# Reading a Binder's Interface on a Plant DAGKc Domain

The target is a DAGKc domain-containing protein from Pentapetalae, a large group of flowering plants. Domains of this family are best known from diacylglycerol kinases, which phosphorylate the lipid diacylglycerol. The binder is a 63-residue minibinder with three strands and a helix. Every structure and every change in binding described here comes from a computational model; none was observed in an experiment.

Target sequence: MSLIRGWNSFKRKLEPLMAGSKYDADFLKEFYIPTYIFSGETNISDVPDAPKYPVLVFINSKSGGQLGGDLLVTYRTLLNERQVTDLGEEAPDKVLRRLYISLEKLKQENDKFAAKIYERLRIIVAGGDGTAGWLLGVLCDLKLSHPPPIATVPLGTGNNLPFAFGWLASSHEDENSEGRFL

Starting binder sequence: MRKIISYFFALKDKNGDLLLLFAQEGKKSDEEIEEIAEKAIEQLGMEVDRVEVLRVELEVEDN

Co-folded model of the target and the binder:
Amino acid sequence: MSLIRGWNSFKRKLEPLMAGSKYDADFLKEFYIPTYIFSGETNISDVPDAPKYPVLVFINSKSGGQLGGDLLVTYRTLLNERQVTDLGEEAPDKVLRRLYISLEKLKQENDKFAAKIYERLRIIVAGGDGTAGWLLGVLCDLKLSHPPPIATVPLGTGNNLPFAFGWLASSHEDENSEGRFL
Amino acid sequence: MRKIISYFFALKDKNGDLLLLFAQEGKKSDEEIEEIAEKAIEQLGMEVDRVEVLRVELEVEDN
């Protein structure tokens, strides 16, 4: 259950964690992308409301040793496994191209759920500053009408946060990037 | 069997919109969790209204 400590006027709410049997469904549902989005198959089943924050996660599992592998397992257990890419196993350009081909197909079929995924998609990169630059380059090459923002996050070793983080967005207004990490 | 313990941090603005999501691996004290959240807010550089933390425990086979 949520715990509010007597913090100062900023009022930062640090929710105590349920060691839930498996998941807090209300927390996780806003990130989840159903499998048909990745396959591009026309969906005739009811789907829930579109997630507010659909994510793709790219992890260099070899960074941070065992903790990188543990993070990979955790993400793949909590999300759709297709949302999570180990950079040691698959190149991110292949993953992104397949997804955007699928999304464009579904959007052309008037799939409003897929359209919201396209609009709301966010990318998380865990580990390695160079990976975010690589992914930004891939996104630029795809020439998307609405490119997803990218955030770089630490792999979670200790209390130190070894990189800056925040959402990065490509801008093509005059080819200047407004990202915090570029 | 060993346990994987992970903490997911969601930083949100005053409207409840997500500003950042990240994970930390390994058991942490309440003090460590607060320090991580405070550093994340500082490094993000945006106005954060609240931080939500989900603790996850998974059991995996030893190998």
């Amino acid at each position: 259950m949520s715990l509010i400590r007597g913090w100062n006027s900023f009022k930062r709410k640090l929710e105590p964690l349920m060691a839930g049997s498996k998941y807090d469904a209300d927390f996780l549902k806003e990130f989840y992308i159903p499998t048909y989005i990745f396959s591009g198959e026309t969906n005739i089943s009811d789907v829930p409301d579109a997630p507010k924050y659909p994510v793709l996660v790219f992890i260099n599992s070899k960074s941070g040793g065992q903790l990188g592998g543990d993070l990979l397992v955790t993400y793949r257990t909590l999300l759709n496994e297709r949302q999570v890419t180990d950079l040691g196993e698959e190149a991110p350009d292949k993953v992104l191209r397949r997804l955007y081909i699928s999304l464009e197909k579904l959007k052309q079929e008037n799939d409003k759920f897929a359209a919201k995924i396209y609009e709301r998609l966010r990318i998380i990169v865990a580990g390695g500053d160079g990976t975010a630059g690589w992914l930004l380059g891939v996104l630029c090459d795809l020439k998307l009408s609405h490119p997803p923002p990218i955030a770089t996050v630490p792999l979670g070793t200790g209390n130190n946060l070894p990189f800056a983080f925040g959402w990065l967005a490509s801008s093509h207004e005059d080819e200047n990037s407004e990202g915090r990490f570029l | 069997m060993r346990k994987i313990i992970s903490y997911f941090f969601a930083l949100k603005d005053k409207n409840g919109d997500l500003l950042l999501l990240f994970a930390q691996e390994g058991k942490k004290s309440d003090e460590e969790i607060e320090e991580i959240a405070e550093k994340a807010i500082e490094q993000l550089g945006m106005e954060v209204d609240r931080v939500e933390v989900l603790r996850v425990e998974l059991e995996v086979e030893d190998n």

The site combines several surfaces of the target. Helices supply a largely greasy face that includes F27, F31, L71, T74, Y75 and L78. A strand running from K13 to M18 offers its edge, and loops add Y53, P154, G156, N159, L161 and F163. The starting binder lays its strands over much of this, with its helix near the loops around L161. It serves as the first template, and a replacement is kept only when the variant is predicted to bind better.

## Q43->A + L58->I

Q: Might the Q43->A + L58->I variant be expected to bind the target more poorly?

A: No; binding should be similar, so the template stays unchanged. On the binder's helix, Q43 hydrogen-bonds to the backbone of target L161, while A43 rests against F163 instead. On strand 3, I58 keeps L58's contacts with target T74 and T77. One nonpolar side chain stands in for another at 58, which may be why little changes there.

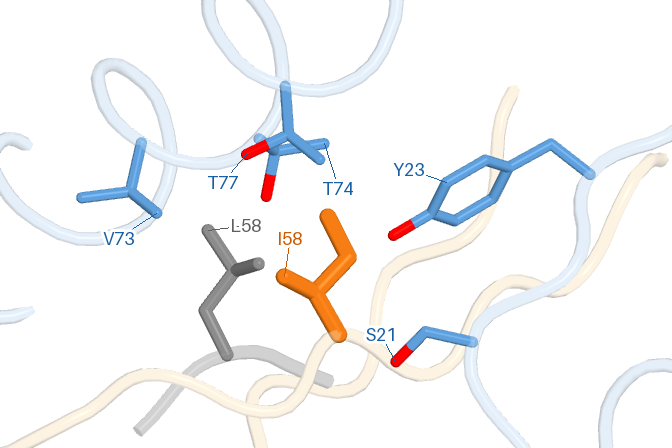
L58->I beside target residues V73, T74 and T77, with the old side chain gray, the new one orange and the target blue. The close-ups each come from a single predicted structure, whose polar contacts are dashed; only those that persist from model to model count as bonds in the text.

## V51->D

Q: Does V51->D reduce the binder's predicted affinity for the target?

A: Yes, affinity seems to decrease, and V51 is retained. This strand 3 valine sits against target L14, a nonpolar match. The model cannot place D51 with confidence. A likely reason for the loss is that a charged side chain is a poor partner for leucine.

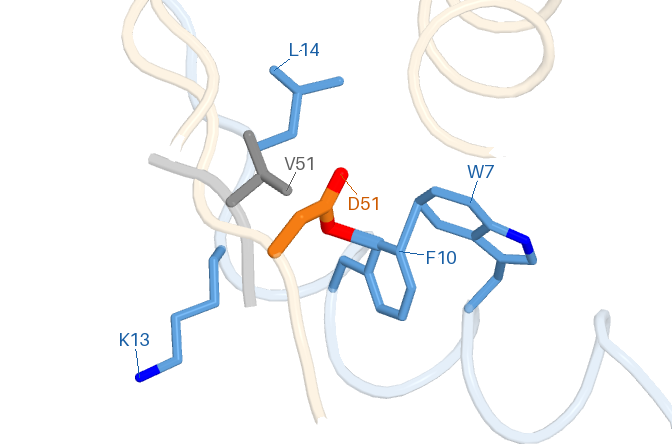
V51->D near target residues W7, K13 and L14.

## L58->Y

Q: Does L58->Y compromise predicted binding relative to the template?

A: Yes, it compromises it severely, and the template keeps L58. The leucine lies on strand 3 against target T74 and T77. Y58 has no confidently modelled position, so its contacts can't be read. Tyrosine is much larger and carries a polar hydroxyl, and this spot may not accommodate it.

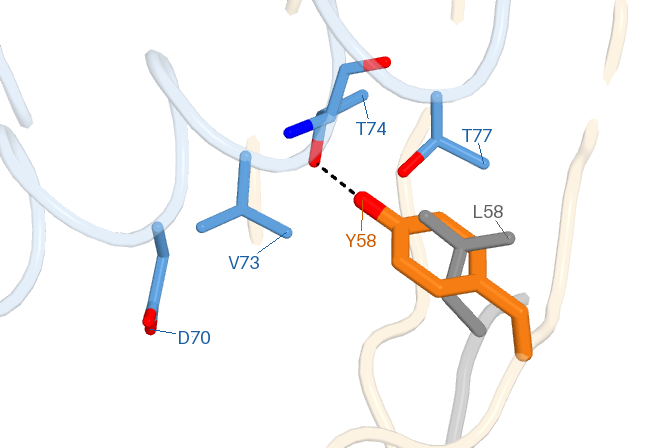
L58->Y near target residues D70, T74 and T77.

## I36->R

Q: Is the I36->R variant predicted to bind the target less well than the template?

A: Yes, less well, so I36 remains. On the helix, I36 only grazes target N159 and L161. R36 makes equally light contact with P154, L161 and P162. The arginine gains no acidic partner here, and placing its charge beside mostly nonpolar residues may carry a cost.

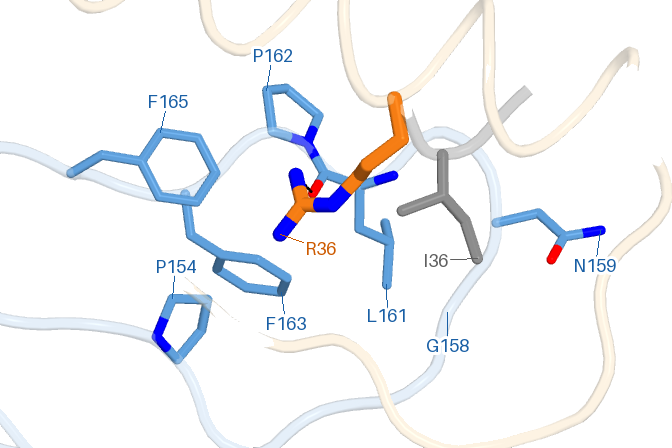
I36->R near target residues P154, L161 and P162.

## E25->V + L58->I

Q: How does the E25->V + L58->I variant compare with the template in predicted affinity for the target?

A: It outperforms the template, and both replacements are carried forward. On strand 2, E25 lies against target L67, D70 and L71. V25 keeps D70 and L71, and its backbone pairs with that of G156. I58 still meets T74 and T77. The binder's D17 also gains a hydrogen bond to Y53, and its A23 a backbone hydrogen bond to Y75. Removing a negative charge from beside acidic D70 may help, but the pair was modelled together, so neither replacement can claim the gain.

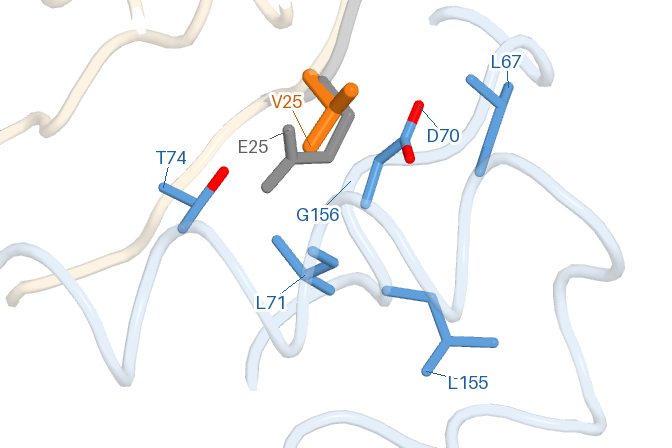
E25->V near target residues L67, D70, L71 and G156.

## E35->G

Q: Might the E35->G variant be expected to bind the target more poorly?

A: No; binding should be similar, and the template keeps E35. This helix residue touches target L161, whereas G35 has no lasting contact with the target. The lost contact was probably worth little, as a charged side chain gains little from leucine.

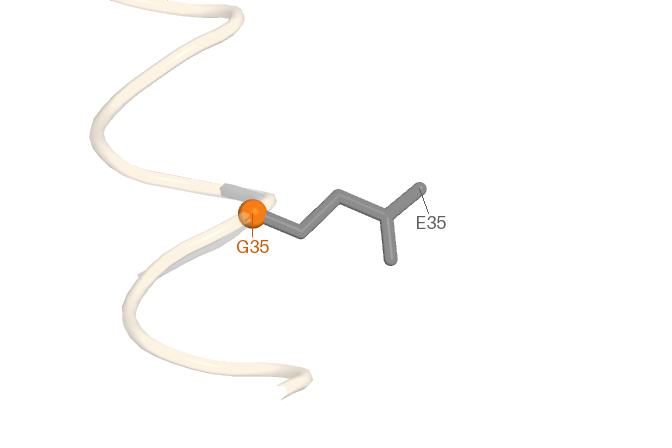
E35->G on the binder's helix, with no target residue close enough to be drawn.

## E52->Q

Q: Does E52->Q reduce the binder's predicted affinity for the target?

A: No, affinity seems to increase, and Q52 joins the template. On strand 3, E52 makes only passing contact with target F27, while Q52 settles against it. Elsewhere, the binder's L21 gains a contact with V55. Glutamine is close to glutamate in size but uncharged, which probably makes it easier to hold against an aromatic ring.

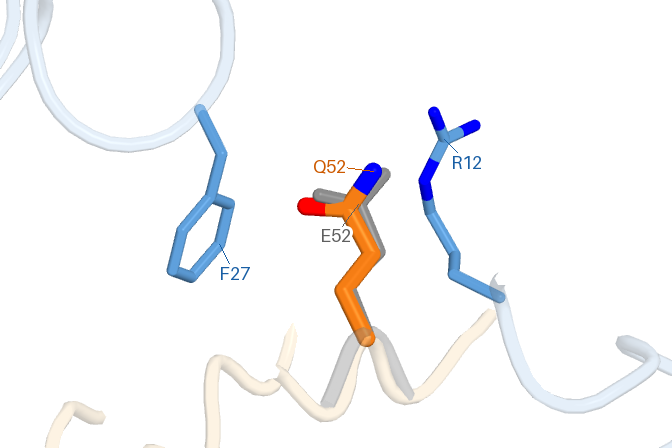
E52->Q near target residues R12 and F27.

## F22->Y + R50->N

Q: Does F22->Y + R50->N compromise predicted binding relative to the template?

A: Yes, by a large margin, and neither replacement is kept. On strand 2, F22 rests on target V153, P154 and P162; Y22 retains only V153. On strand 3, R50 has no steady partner, and N50 just brushes F10. The binder also shifts, and D17 loses its hydrogen bond to Y53. Tyrosine's added hydroxyl may suit this nonpolar pocket badly, but the two replacements can't be separated.

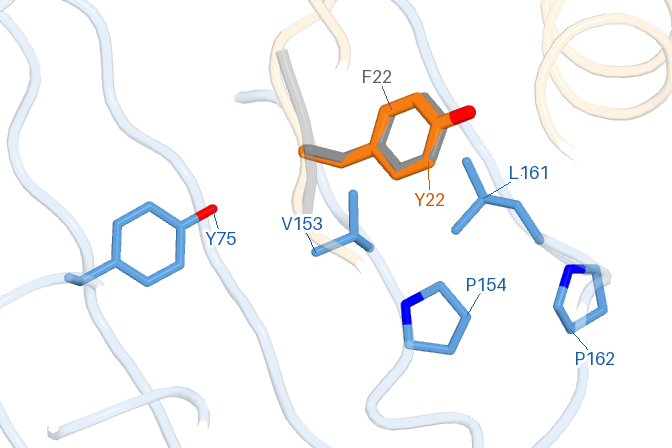
F22->Y near target residues V153, P154 and P162.

## A23->Q

Q: Is the A23->Q variant predicted to bind the target less well than the template?

A: Yes, less well, and A23 stays. On strand 2, A23 touches target Y75 and holds it with a backbone hydrogen bond. Q23 still hydrogen-bonds to Y75 and reaches F163, but that backbone bond is gone. The binder shifts, and S6 loses its hydrogen bond to T74, although D17 gains a salt bridge with the target's K52. The larger side chain probably disturbs a closely fitted strand.

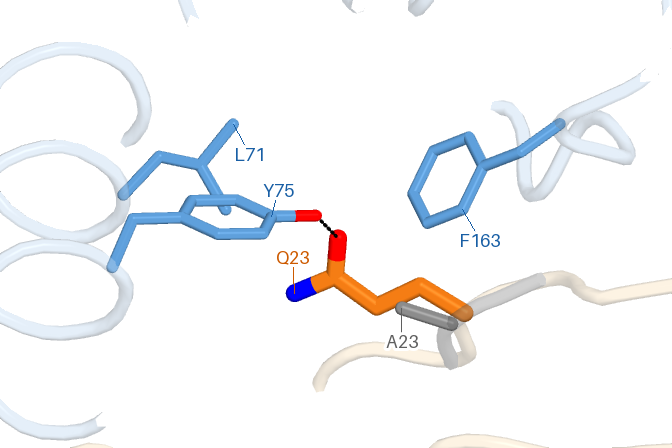
A23->Q near target residues L71, Y75 and F163.

## F8->L

Q: How does the F8->L variant compare with the template in predicted affinity for the target?

A: It outperforms the template, so L8 is carried forward. On strand 1, F8 contacts target L28, Y75 and L78, whereas L8 contacts F27 and L78. The count of neighbors doesn't explain the gain. Leucine is smaller but still nonpolar, and may simply fit this greasy patch better.

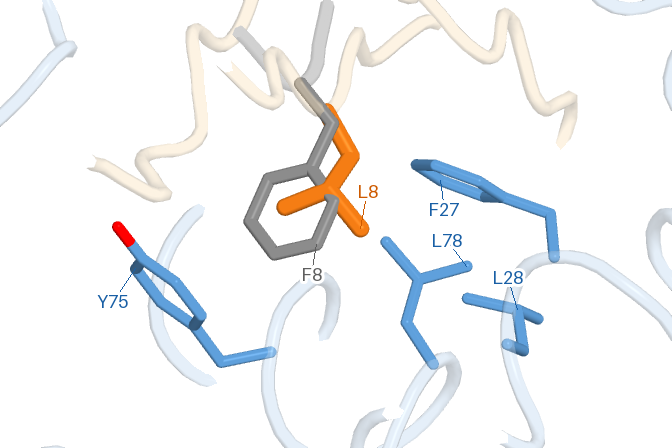
F8->L near target residues F27, L28, Y75 and L78.

## A23->I

Q: Might the A23->I variant be expected to bind the target more poorly?

A: Yes, poorer binding is expected, and the template keeps A23. I23 touches target L71, T74 and Y75, more side chains than alanine reaches, but the backbone hydrogen bond to Y75 disappears. As the binder shifts, D17 and L18 also lose their hydrogen bonds to Y53, and Q24 leaves G156. As with glutamine here, extra bulk seems to cost more than its new contacts return.

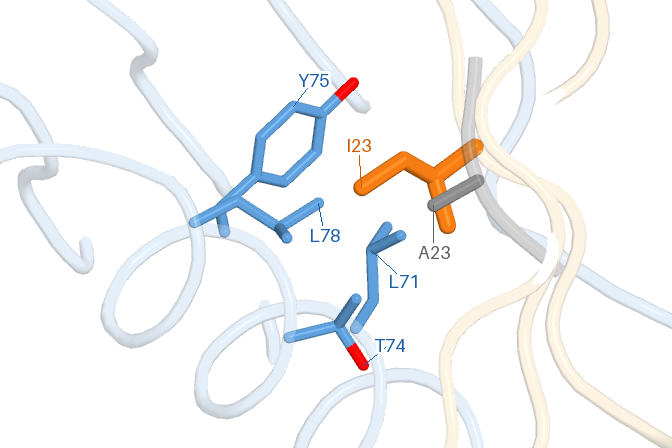
A23->I near target residues L71, T74 and Y75.

## I36->V

Q: Does I36->V reduce the binder's predicted affinity for the target?

A: No, affinity seems steady, and I36 stays in the template. In the current model this helix residue has no lasting contact with the target, and V36 only skims F163. The binder's L21 loses its contact with I124, without visible penalty. Swapping one nonpolar side chain for a slightly smaller one is a mild change, in contrast to the arginine modelled here earlier.

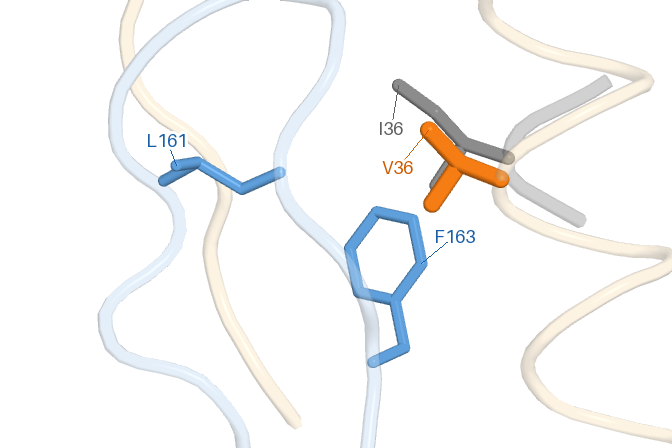
I36->V near target residues L161 and F163.

## E35->Q

Q: Does E35->Q compromise predicted binding relative to the template?

A: No, it matches it, and E35 remains. Neither side chain has a steady contact with the target. Losing the charge therefore changes little, in keeping with the glycine result at this helix position.

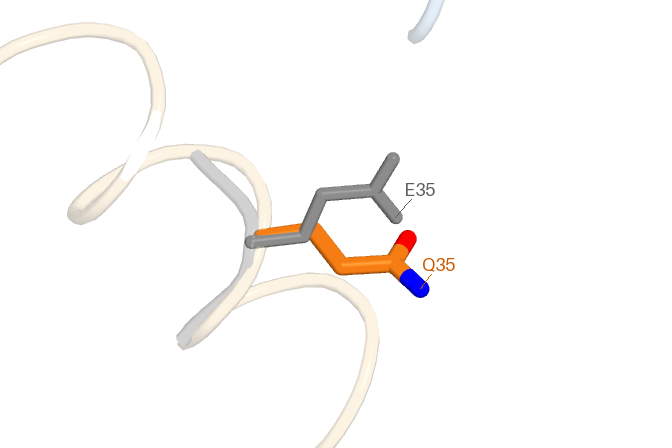
E35->Q on the binder's helix, with no target residue close enough to be drawn.

## Q43->M

Q: Is the Q43->M variant predicted to bind the target less well than the template?

A: No, just as well, so Q43 stays. This helix residue now lies against target F165, while M43 moves to P162. The binder shifts, and L18 loses its backbone hydrogen bond to Y53. Methionine can make nonpolar contact too, which may balance the exchange.

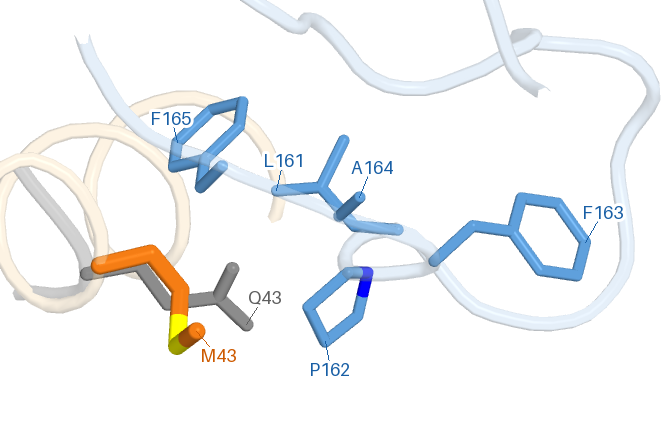
Q43->M near target residues L161, P162, F163 and F165.

## L20->Y + A40->L

Q: How does the L20->Y + A40->L variant compare with the template in predicted affinity for the target?

A: It falls short of the template, and both original residues stay. On strand 2, L20 sits against target F165. Y20 instead meets A151 and hydrogen-bonds to the backbone of T152. On the helix, A40 lightly touches L161 and F165, but L40 has no steady contact. A23's backbone bond to Y75 and Q24's contact with G156 are also lost. The added bulk may be hard to accommodate, though the pair leaves open which replacement is responsible.

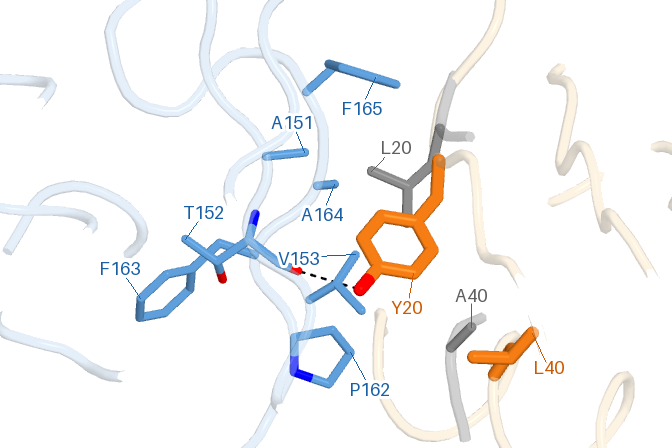
L20->Y + A40->L near target residues A151, T152, F163 and F165.

## D49->Y

Q: Might the D49->Y variant be expected to bind the target more poorly?

A: No; binding should be similar, and D49 is kept. On strand 3, D49 pairs backbone to backbone with target K13. Y49 has no steady contact, and L18 loses its backbone hydrogen bond to Y53. The contacts don't explain why these losses leave the prediction level.

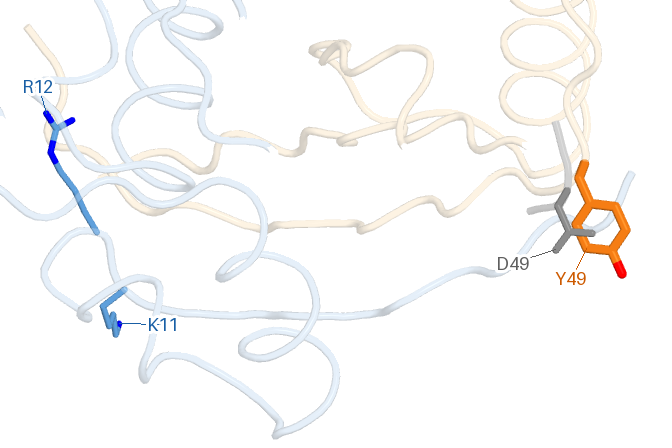
D49->Y near target residues K11 and R12.

## The best design

The best design is the template with F8->L, E25->V, E52->Q and L58->I. It is predicted to bind far better than the starting binder.

Final binder sequence: MRKIISYLFALKDKNGDLLLLFAQVGKKSDEEIEEIAEKAIEQLGMEVDRVQVLRVEIEVEDN

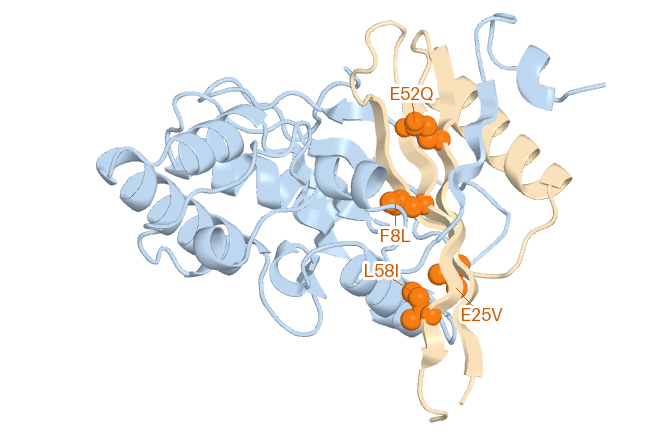
The whole complex, with the target pale blue, the binder pale orange, and the side chains at 8, 25, 52 and 58 as orange spheres.

## What this target wants from a binder

The predictions favor nonpolar side chains of moderate size against the target's helical face. Leucine at 8 meets F27 and L78. At 58, leucine or isoleucine suits T74 and T77, while tyrosine is strongly disfavored. Valine at 25 belongs to a better pair, though its own share is unknown.

Along the target's K13 to L17 strand, position 51 favors valine over aspartate, and position 52 favors neutral glutamine over glutamate. Position 23 favors small alanine, whose backbone bond to Y75 was lost with both larger replacements. Phenylalanine at 22 and leucine at 20 look worth keeping, but each was changed only alongside another residue.

The helix is more forgiving. Positions 35 and 43 tolerate varied side chains, and 36 accepts valine but not arginine. On strand 3, position 49 also tolerates change.

The final model adds polar anchors that were never tested: R2 with target D70, K12 with E30, and S6 with T74. They are reasonable to preserve. What the predictions advise against is charge placed on greasy contacts, and bulk where the strands already sit close to the target.